Substitutions in a nanobody against a DUF5615 domain-containing protein

The target is a DUF5615 domain-containing protein from Candidatus Lokiarchaeota archaeon.

Target sequence: MDFKLIADENIPNSVIKQLRGKGYKIVSIREMKRGIDDEEIIKLSNKKQKAIITMDKDFGYLTYYQKMNPYGIILLRINPQSPDIIYSTIMHVLNLIKSQNIDLKNRFIVTDGKTLRIRKY

Starting nanobody, numbered sequentially along the chain: DVQLVESGGGLVQAGGSLRVSCAASGRTFSLREMGWFRQAPGKEREFVAAINLDSGSTYYADSVKGRFTISRDSAKNTVYLQMNSLKPEDTAVYYCAASHFILGEDHDNSLGYYYWGQGTQVTVSS

Computed backbone of the complex, before any changes:
Amino acid sequence: MDFKLIADENIPNSVIKQLRGKGYKIVSIREMKRGIDDEEIIKLSNKKQKAIITMDKDFGYLTYYQKMNPYGIILLRINPQSPDIIYSTIMHVLNLIKSQNIDLKNRFIVTDGKTLRIRKY
Amino acid sequence: DVQLVESGGGLVQAGGSLRVSCAASGRTFSLREMGWFRQAPGKEREFVAAINLDSGSTYYADSVKGRFTISRDSAKNTVYLQMNSLKPEDTAVYYCAASHFILGEDHDNSLGYYYWGQGTQVTVSS
């Protein structure tokens, strides 16, 4: 099943290409010609019913303090941020979502590549 | 990839003991947490116990704390659930589960476990 995803600007182009090569339908914020702010990304997420993949911890802030909830969030807190590690971590998360039939709507998933937390909001 | 096989289930009288085992095979190096869930007929699957394979930290559901012990072998390929003072309400299919991730406070969330065994029946007669 194809996941509906938006990749924030901090996701490398090579990772987006690899994910698309696996059949994932990804909207890349980096490929947009104008930068859009986090509020606009959240609105796009809800309008398109696409979860956001990001390495920006500020999405946690927007969800918690400003009550601006996107459709869903996968937050990657990876160090070092090599494309290979980012890709393998995303694939582990997506495989988990598929195998466990997790609905990404109103889900906040956080991982550093080693730990993982799943929250409902 | 990873396969999990449970064994050691059976019929036991209330107050008795039983040990179930879960053998992991395949690419097990990437596993970081393993646990046990159970499902009684007509009920939802529920958390029993988990162990962090790196640190050895253990977690238990309140309903089994003090009666059940989760452990692992030194090679981190097999986990055990020692079940003492068994009650009829412990009757269930016991499933082994494993994750690529350390789940921390989410250790009881079945959604965090990618790999699952086929289960072993434990029946506690009154």
């Amino acid at each position: 099943m194809d996941f509906k995803l938006i990749a924030d600007e901090n996701i490398p182009n090579s990772v987006i290409k690899q994910l698309r090569g696996k059949g994932y339908k990804i909207v890349s914020i980096r490929e947009m010609k104008r930068g859009i702010d986090d509020e606009e990304i959240i609105k796009l997420s809800n309008k398109k019913q696409k979860a956001i993949i990001t390495m920006d911890k500020d999405f946690g802030y927007l969800t918690y303090y400003q009550k601006m909830n996107p459709y869903g969030i996968i937050l990657l807190r990876i160090n070092p941020q090599s494309p290979d590690i980012i890709y393998s971590t995303i694939m582990h998360v997506l495989n988990l979502i598929k195998s466990q039939n997790i609905d990404l709507k109103n889900r906040f998933i956080v991982t550093d590549g080693k730990t993982l937390r799943i929250r409902k909001y | 990839d990873v396969q999990l096989v449970e064994s050691g289930g059976g019929l036991v009288q209330a107050g008795g003991s039983l040990r179930v085992s879960c053998a992991a095979s395949g690419r097990t190096f990437s596993l970081r947490e393993m646990g046990w869930f159970r499902q009684a007929p007509g009920k939802e699957r529920e958390f029993v116990a988990a162990i962090n394979l790196d640190s050895g930290s253990t977690y238990y559901a309140d309903s089994v704390k003090g009666r059940f012990t989760i452990s692992r072998d030194s090679a981190k390929n097999t986990v055990y659930l020692q079940m003492n003072s068994l009650k009829p309400e412990d009757t269930a299919v016991y499933y082994c589960a494993a994750s690529h991730f350390i789940l921390g406070e989410d250790h009881d969330n079945s959604l965090g476990y990618y790999y699952w065994g086929q289960g072993t029946q434990v029946t506690v007669s009154s």

All structures and binding outcomes here are computed predictions, untested by experiment.

1. The first variant pairs Gly112Asp with Tyr113Phe in the binder's CDR3. Gly112 grazes target Leu96 and Ile118, and the Tyr113 backbone hydrogen-bonds to target Gln100. If both are applied, predicted binding falls sharply, so the starting nanobody remains the working design. No reliable pose emerges. A carboxylate beside hydrophobic side chains is a plausible cause, but the two substitutions cannot be separated.

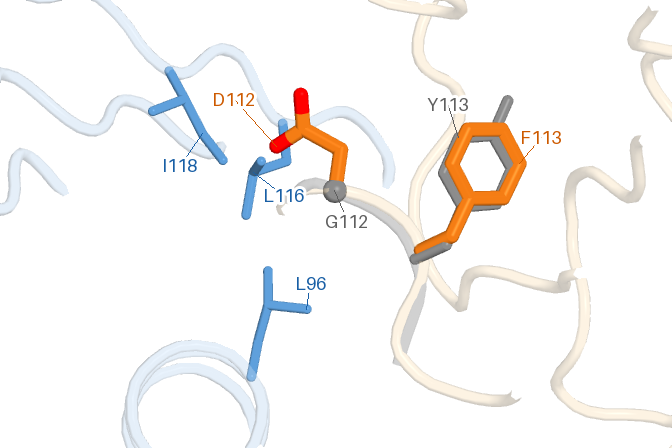
Gly112Asp and Tyr113Phe overlaid on the earlier pose, with old side chains gray, new ones orange, and target Leu96, Leu116 and Ile118 blue. In every panel, a dashed line is a polar contact in that particular model; the text goes by what most predictions agree on, which may be fewer bonds.

2. Leu103Arg replaces a CDR3 leucine that rests against target Leu116. Once it is made, the predicted interaction is undermined, and leucine stays. The variant cannot be placed confidently, possibly because a charged group is a poor partner for Leu116.

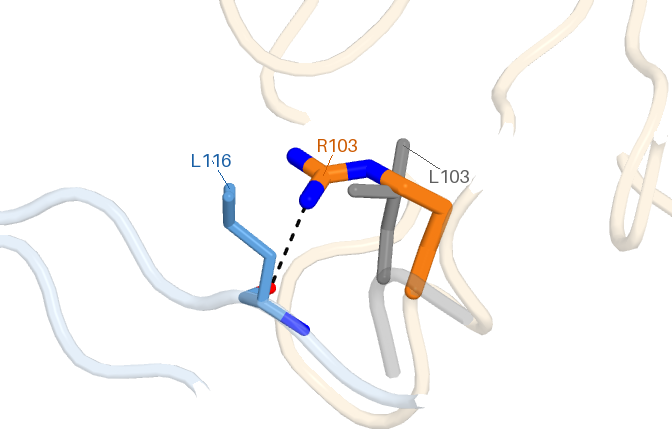
Leu103Arg beside target Leu116.

3. Tyr114Pro removes a CDR3 aromatic ring lying against Asn95, Leu96 and Ser99 on a target helix. The binder bearing it is predicted to outperform the working design and takes its place. Pro114 touches only Leu96, while binder Tyr115 gains a hydrogen bond to Asn95. A compact residue may let the loop settle better against the helix.

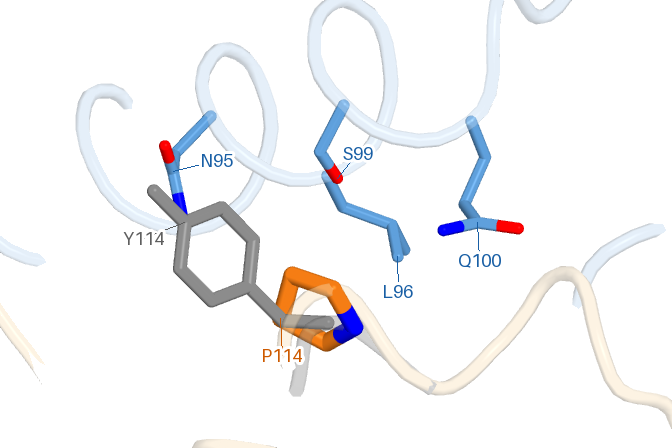
Tyr114Pro with target Asn95, Leu96, Ser99 and Gln100.

4. Gly112Leu adds a side chain where glycine only brushes target Leu96 and Ile118. The predicted call is better, and the substitution is kept. Leu112 nestles against Leu116 and Ile118 on a target strand, probably covering hydrophobic surface that glycine leaves open.

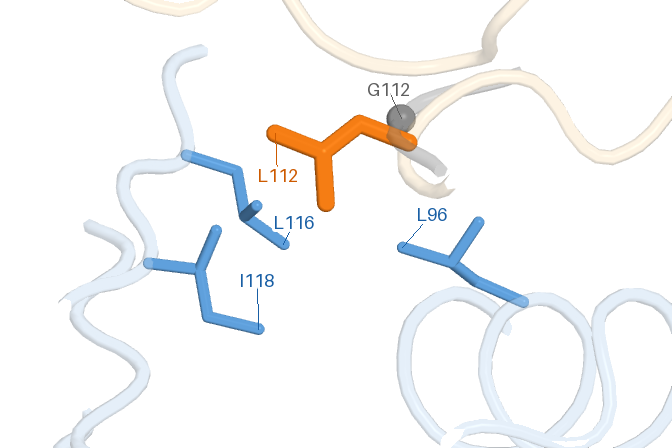
Gly112Leu with target Leu96, Leu116 and Ile118.

5. Leu112Gln puts an amide in place of that leucine against target Leu116 and Ile118. If it is applied, predicted binding drops steeply, so leucine stays. Gln112 reaches only Ile118, and binder Asp106 loses its hydrogen bond to the Ile118 backbone. Since the two side chains are similar in size, polarity is the likely problem.

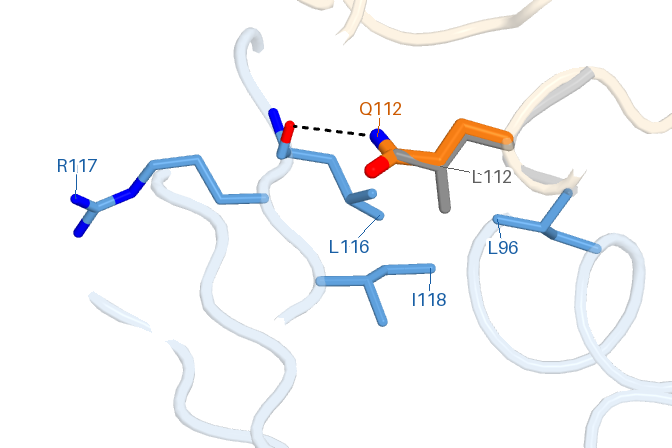
Leu112Gln with target Leu96, Leu116, Arg117 and Ile118.

6. Arg32Thr shortens a CDR1 residue that lies against target Lys114. Once it is made, the modelled interaction is severely weakened, and arginine is retained. Thr32 has no stable target contact, although binder Ile102 gains packing against Lys114. Arginine's reach may be worth more than any relief from separating two positive charges.

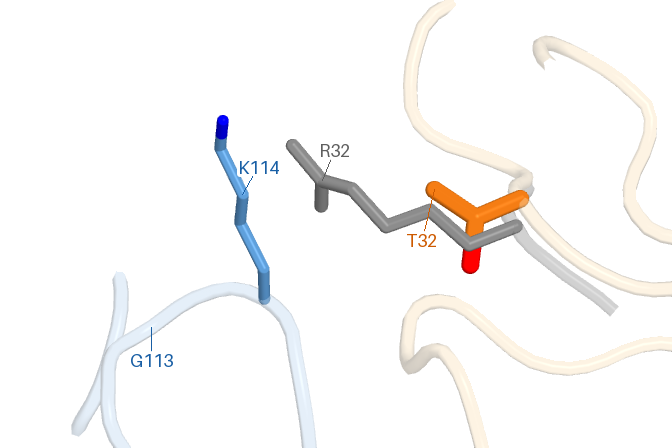
Arg32Thr with target Gly113 and Lys114.

7. Pro114Ala replaces the binder proline that contacts target Leu96. The binder bearing it outperforms the working design in the prediction and is carried forward. Ala114 keeps the Leu96 contact and adds a backbone hydrogen bond to target Ser99. Meanwhile, binder Glu105 loses its salt bridge to target Arg119, and binder Asp106 its bond to the target Ile118 backbone. The gain may come from staying small without proline's backbone constraint.

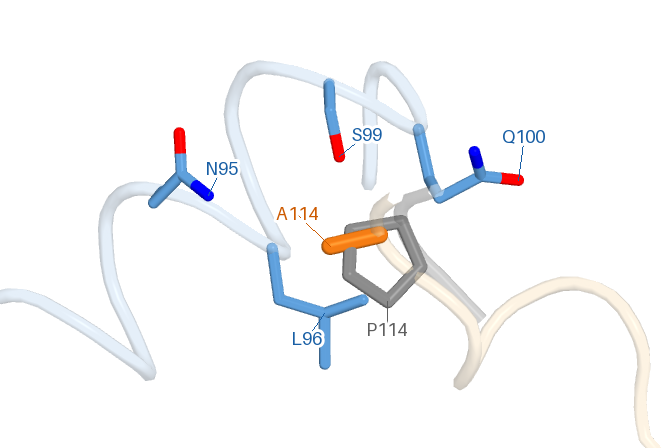
Pro114Ala with target Asn95, Leu96, Ser99 and Gln100.

8. Gly104Ser changes a CDR3 residue with no lasting target contact. The predicted call is no real difference, so glycine stays. Serine makes no stable contact either, and binder Glu105 regains its salt bridge to target Arg119 without evident benefit.

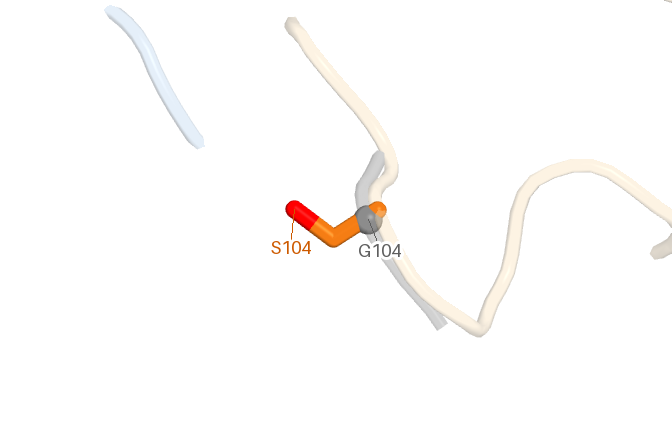
Gly104Ser, with no target residue near enough to draw.

9. Asp54Ile in CDR2 comes with Asp106Gln in CDR3. Asp54 has no consistent target partner, while Asp106 forms a salt bridge with target Arg119. If both are applied, predicted binding goes far down, and the pair is dropped. Ile54 still has no partner. Gln106 contacts target Arg117 and hydrogen-bonds to the target Leu116 backbone, and binder Arg32 gains a bond to the target Gly113 backbone. However, Leu116 loses its backbone bond with binder Ile102 and its packing with binder Leu112, and binder Tyr115 loses its bond to target Asn95. These losses suggest a shifted CDR3, which cannot be pinned on either substitution alone.

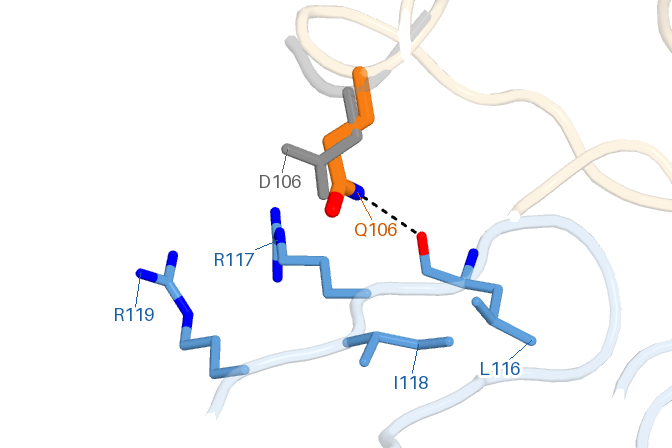
Asp106Gln with target Leu116, Arg117, Ile118 and Arg119.

10. Glu33Gln, at a CDR1 position without stable target contact, now accompanies Asp106Gln, which again removes the salt bridge to target Arg119. Once both are made, the predicted interaction is strengthened, and both join the working design. Gln33 stays unengaged, while Gln106 lies against target Arg117 and hydrogen-bonds to the target Ile118 backbone. A longer, neutral amide may suit this strand, though neither substitution is tested alone. The contrast with variant 9 suggests that the accompanying substitution matters even without direct contact.

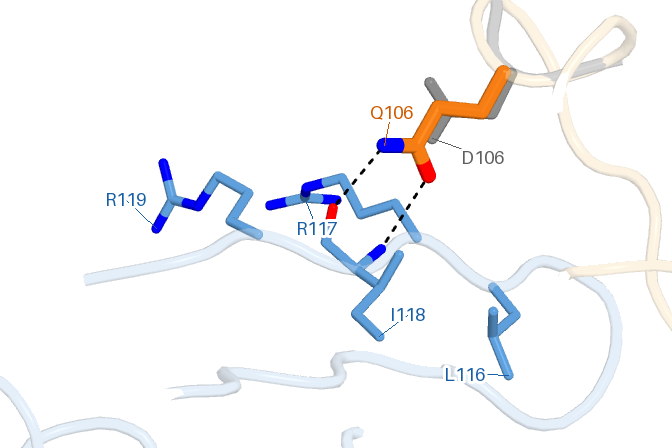
Asp106Gln beside target Leu116, Arg117, Ile118 and Arg119.

11. Phe101Ile replaces a CDR3 ring surrounded by target His92, Val93, Gly113, Thr115 and Leu116. The binder bearing it is predicted to fall far short of the working design, so phenylalanine stays. No dependable pose is found. Isoleucine is also hydrophobic, but probably cannot span helix, loop and strand as the flat ring does.

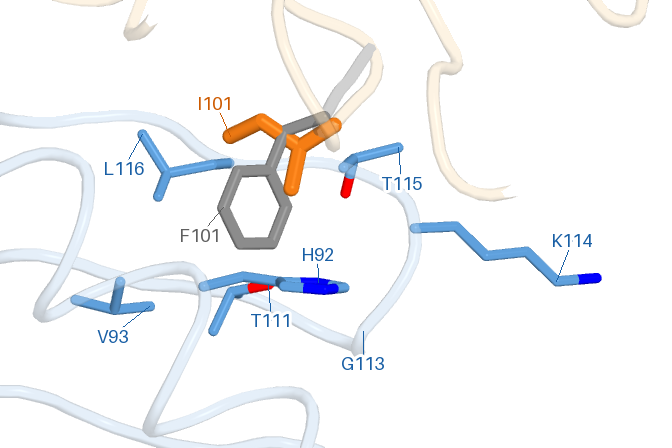
Phe101Ile overlaid on the earlier pose, with target residues including His92, Val93, Gly113, Thr115 and Leu116.

12. Ser110Asp adds a charge at a CDR3 position that skims target Gln100. The predicted call is about the same, and serine stays. Aspartate touches Gln100 just as lightly, suggesting a peripheral position.

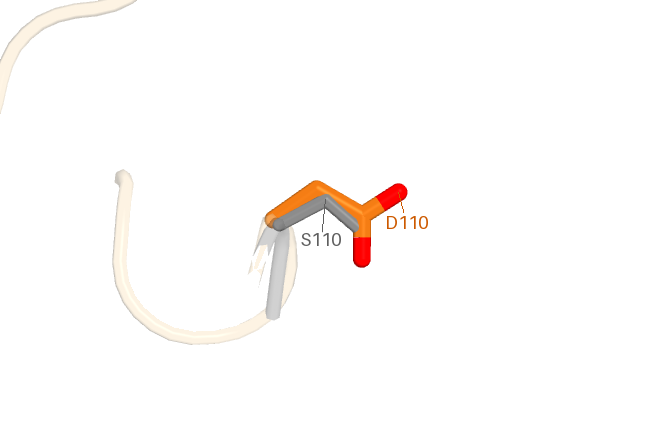
Ser110Asp, with no target residue close enough to show.

13. Leu112Tyr introduces an aromatic ring where the binder's leucine meets target Leu116 and Ile118. If it is applied, binding is expected to fall greatly, so leucine is retained. The pose becomes uncertain. Tyrosine may be too bulky, or its hydroxyl too polar, for this patch.

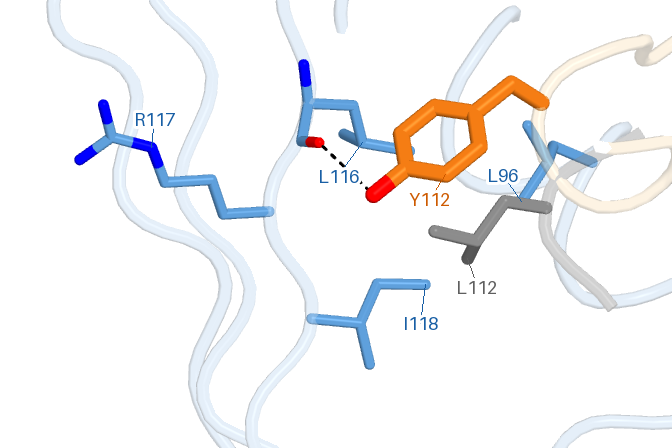
Leu112Tyr with target Leu96, Leu116, Arg117 and Ile118.

14. Ser30Ile is combined with Leu112Lys. Ser30 in CDR1 grazes target His92, and Leu112 covers target Leu116 and Ile118. Once both are made, the predicted interaction is badly undermined, and neither is kept. There is no trustworthy pose to inspect. A charge on the hydrophobic patch would fit the earlier results at 112, but Ser30Ile may contribute too.

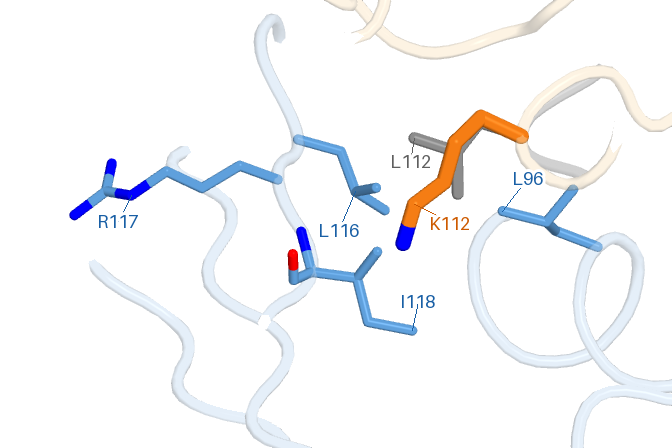
Leu112Lys overlaid on the earlier pose, with target Leu96, Leu116, Arg117 and Ile118.

15. Tyr115Ser trims a CDR3 tyrosine that by now only brushes target Asn95. The binder bearing it is predicted to perform like the working design, which is unchanged. Ser115 has no persistent target contact, so the ring seems to contribute little at this stage.

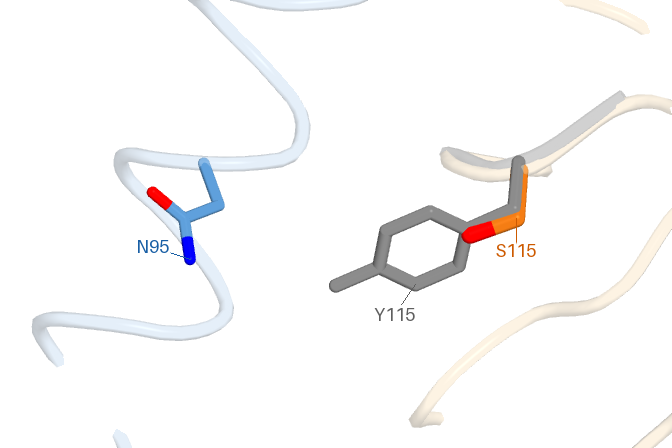
Tyr115Ser with target Asn95.

16. Ile102Phe and Asn109Phe both alter CDR3. Binder Ile102 makes backbone-to-backbone hydrogen bonds with target Lys114 and Leu116 and leans on Thr115, while binder Asn109 skims target Ile118. The predicted call is no difference, and neither is adopted. Phe102 keeps those contacts and adds packing against Lys114, while Phe109 remains marginal. Binder Arg32 gains a bond to the target Gly113 backbone, binder Phe101 meets target Lys114, and binder Leu111 meets the target's own Ile102. The preserved backbone pairing may matter more than these additions.

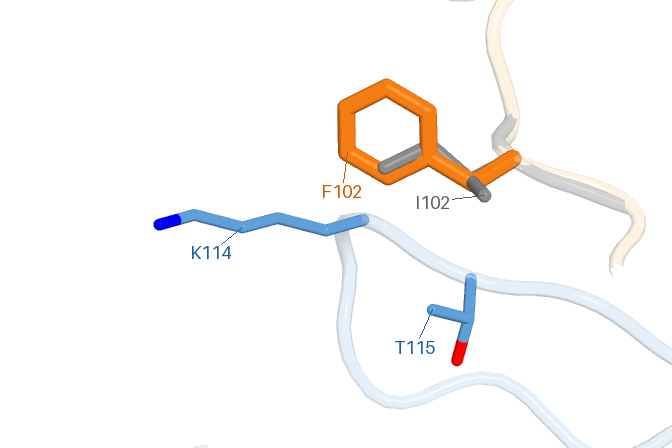
Ile102Phe with target Lys114 and Thr115.

17. Ala114Val enlarges the binder residue that touches target Leu96 and bonds through its backbone to target Ser99. If it is applied, predicted binding stays flat, so alanine remains. Val114 keeps the Leu96 contact but loses the hydrogen bond, suggesting that this bond is dispensable.

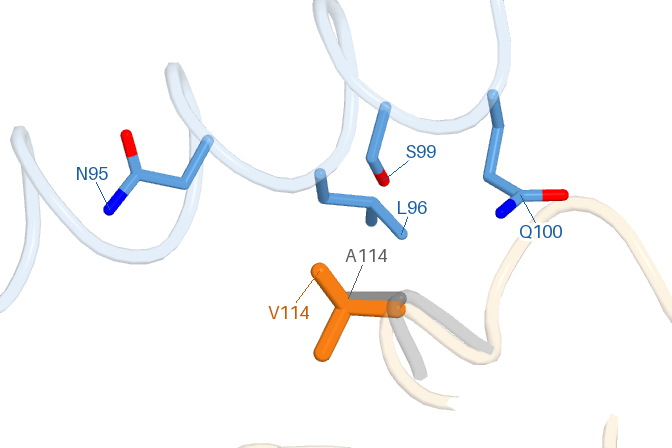
Ala114Val with target Asn95, Leu96, Ser99 and Gln100.

18. Ser110Leu places a hydrophobic side chain where the binder's serine grazes target Gln100. Once it is made, the predicted interaction is preserved as in the working design, and serine stays. Leucine hardly reaches Gln100 either, which probably explains why it matters as little as aspartate.

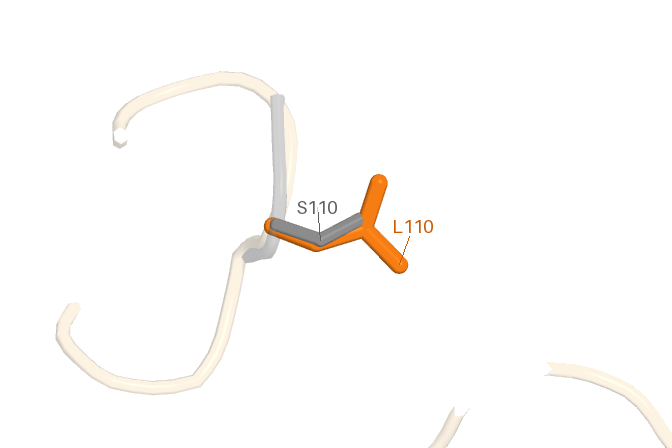
Ser110Leu, with no target residue near enough to appear.

The best design overall is variant 10, whose interface is confidently modelled and predicted to be far better than the starting one. It carries Glu33Gln, Asp106Gln, Gly112Leu and Tyr114Ala.

Final sequence: DVQLVESGGGLVQAGGSLRVSCAASGRTFSLRQMGWFRQAPGKEREFVAAINLDSGSTYYADSVKGRFTISRDSAKNTVYLQMNSLKPEDTAVYYCAASHFILGEQHDNSLLYAYWGQGTQVTVSS

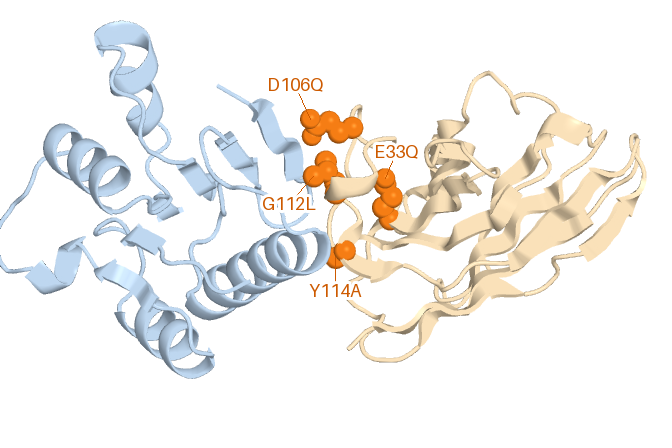
The final complex, with the target pale blue, the binder pale orange and side chains that differ from the start as orange spheres.

Against this target, the predictions favor a CDR3 that covers the hydrophobic surface between the helix and the strand carrying Leu116 and Ile118. On the binder, that means an aromatic ring at 101, leucine at 103 and 112, and a small nonpolar residue such as alanine or valine at 114. Position 102 supplies backbone hydrogen bonds with either isoleucine or phenylalanine, and the backbone at 113 bonds to target Gln100. The predictions also favor arginine at 32 against target Lys114, and glutamine at 106 along the strand when paired with glutamine at 33.

They disfavor polar, charged or bulky aromatic residues at binder position 112, isoleucine at 101, arginine at 103, threonine at 32, and Asp54Ile combined with Asp106Gln. The substitutions tried at 104, 109, 110 and 115 make little predicted difference.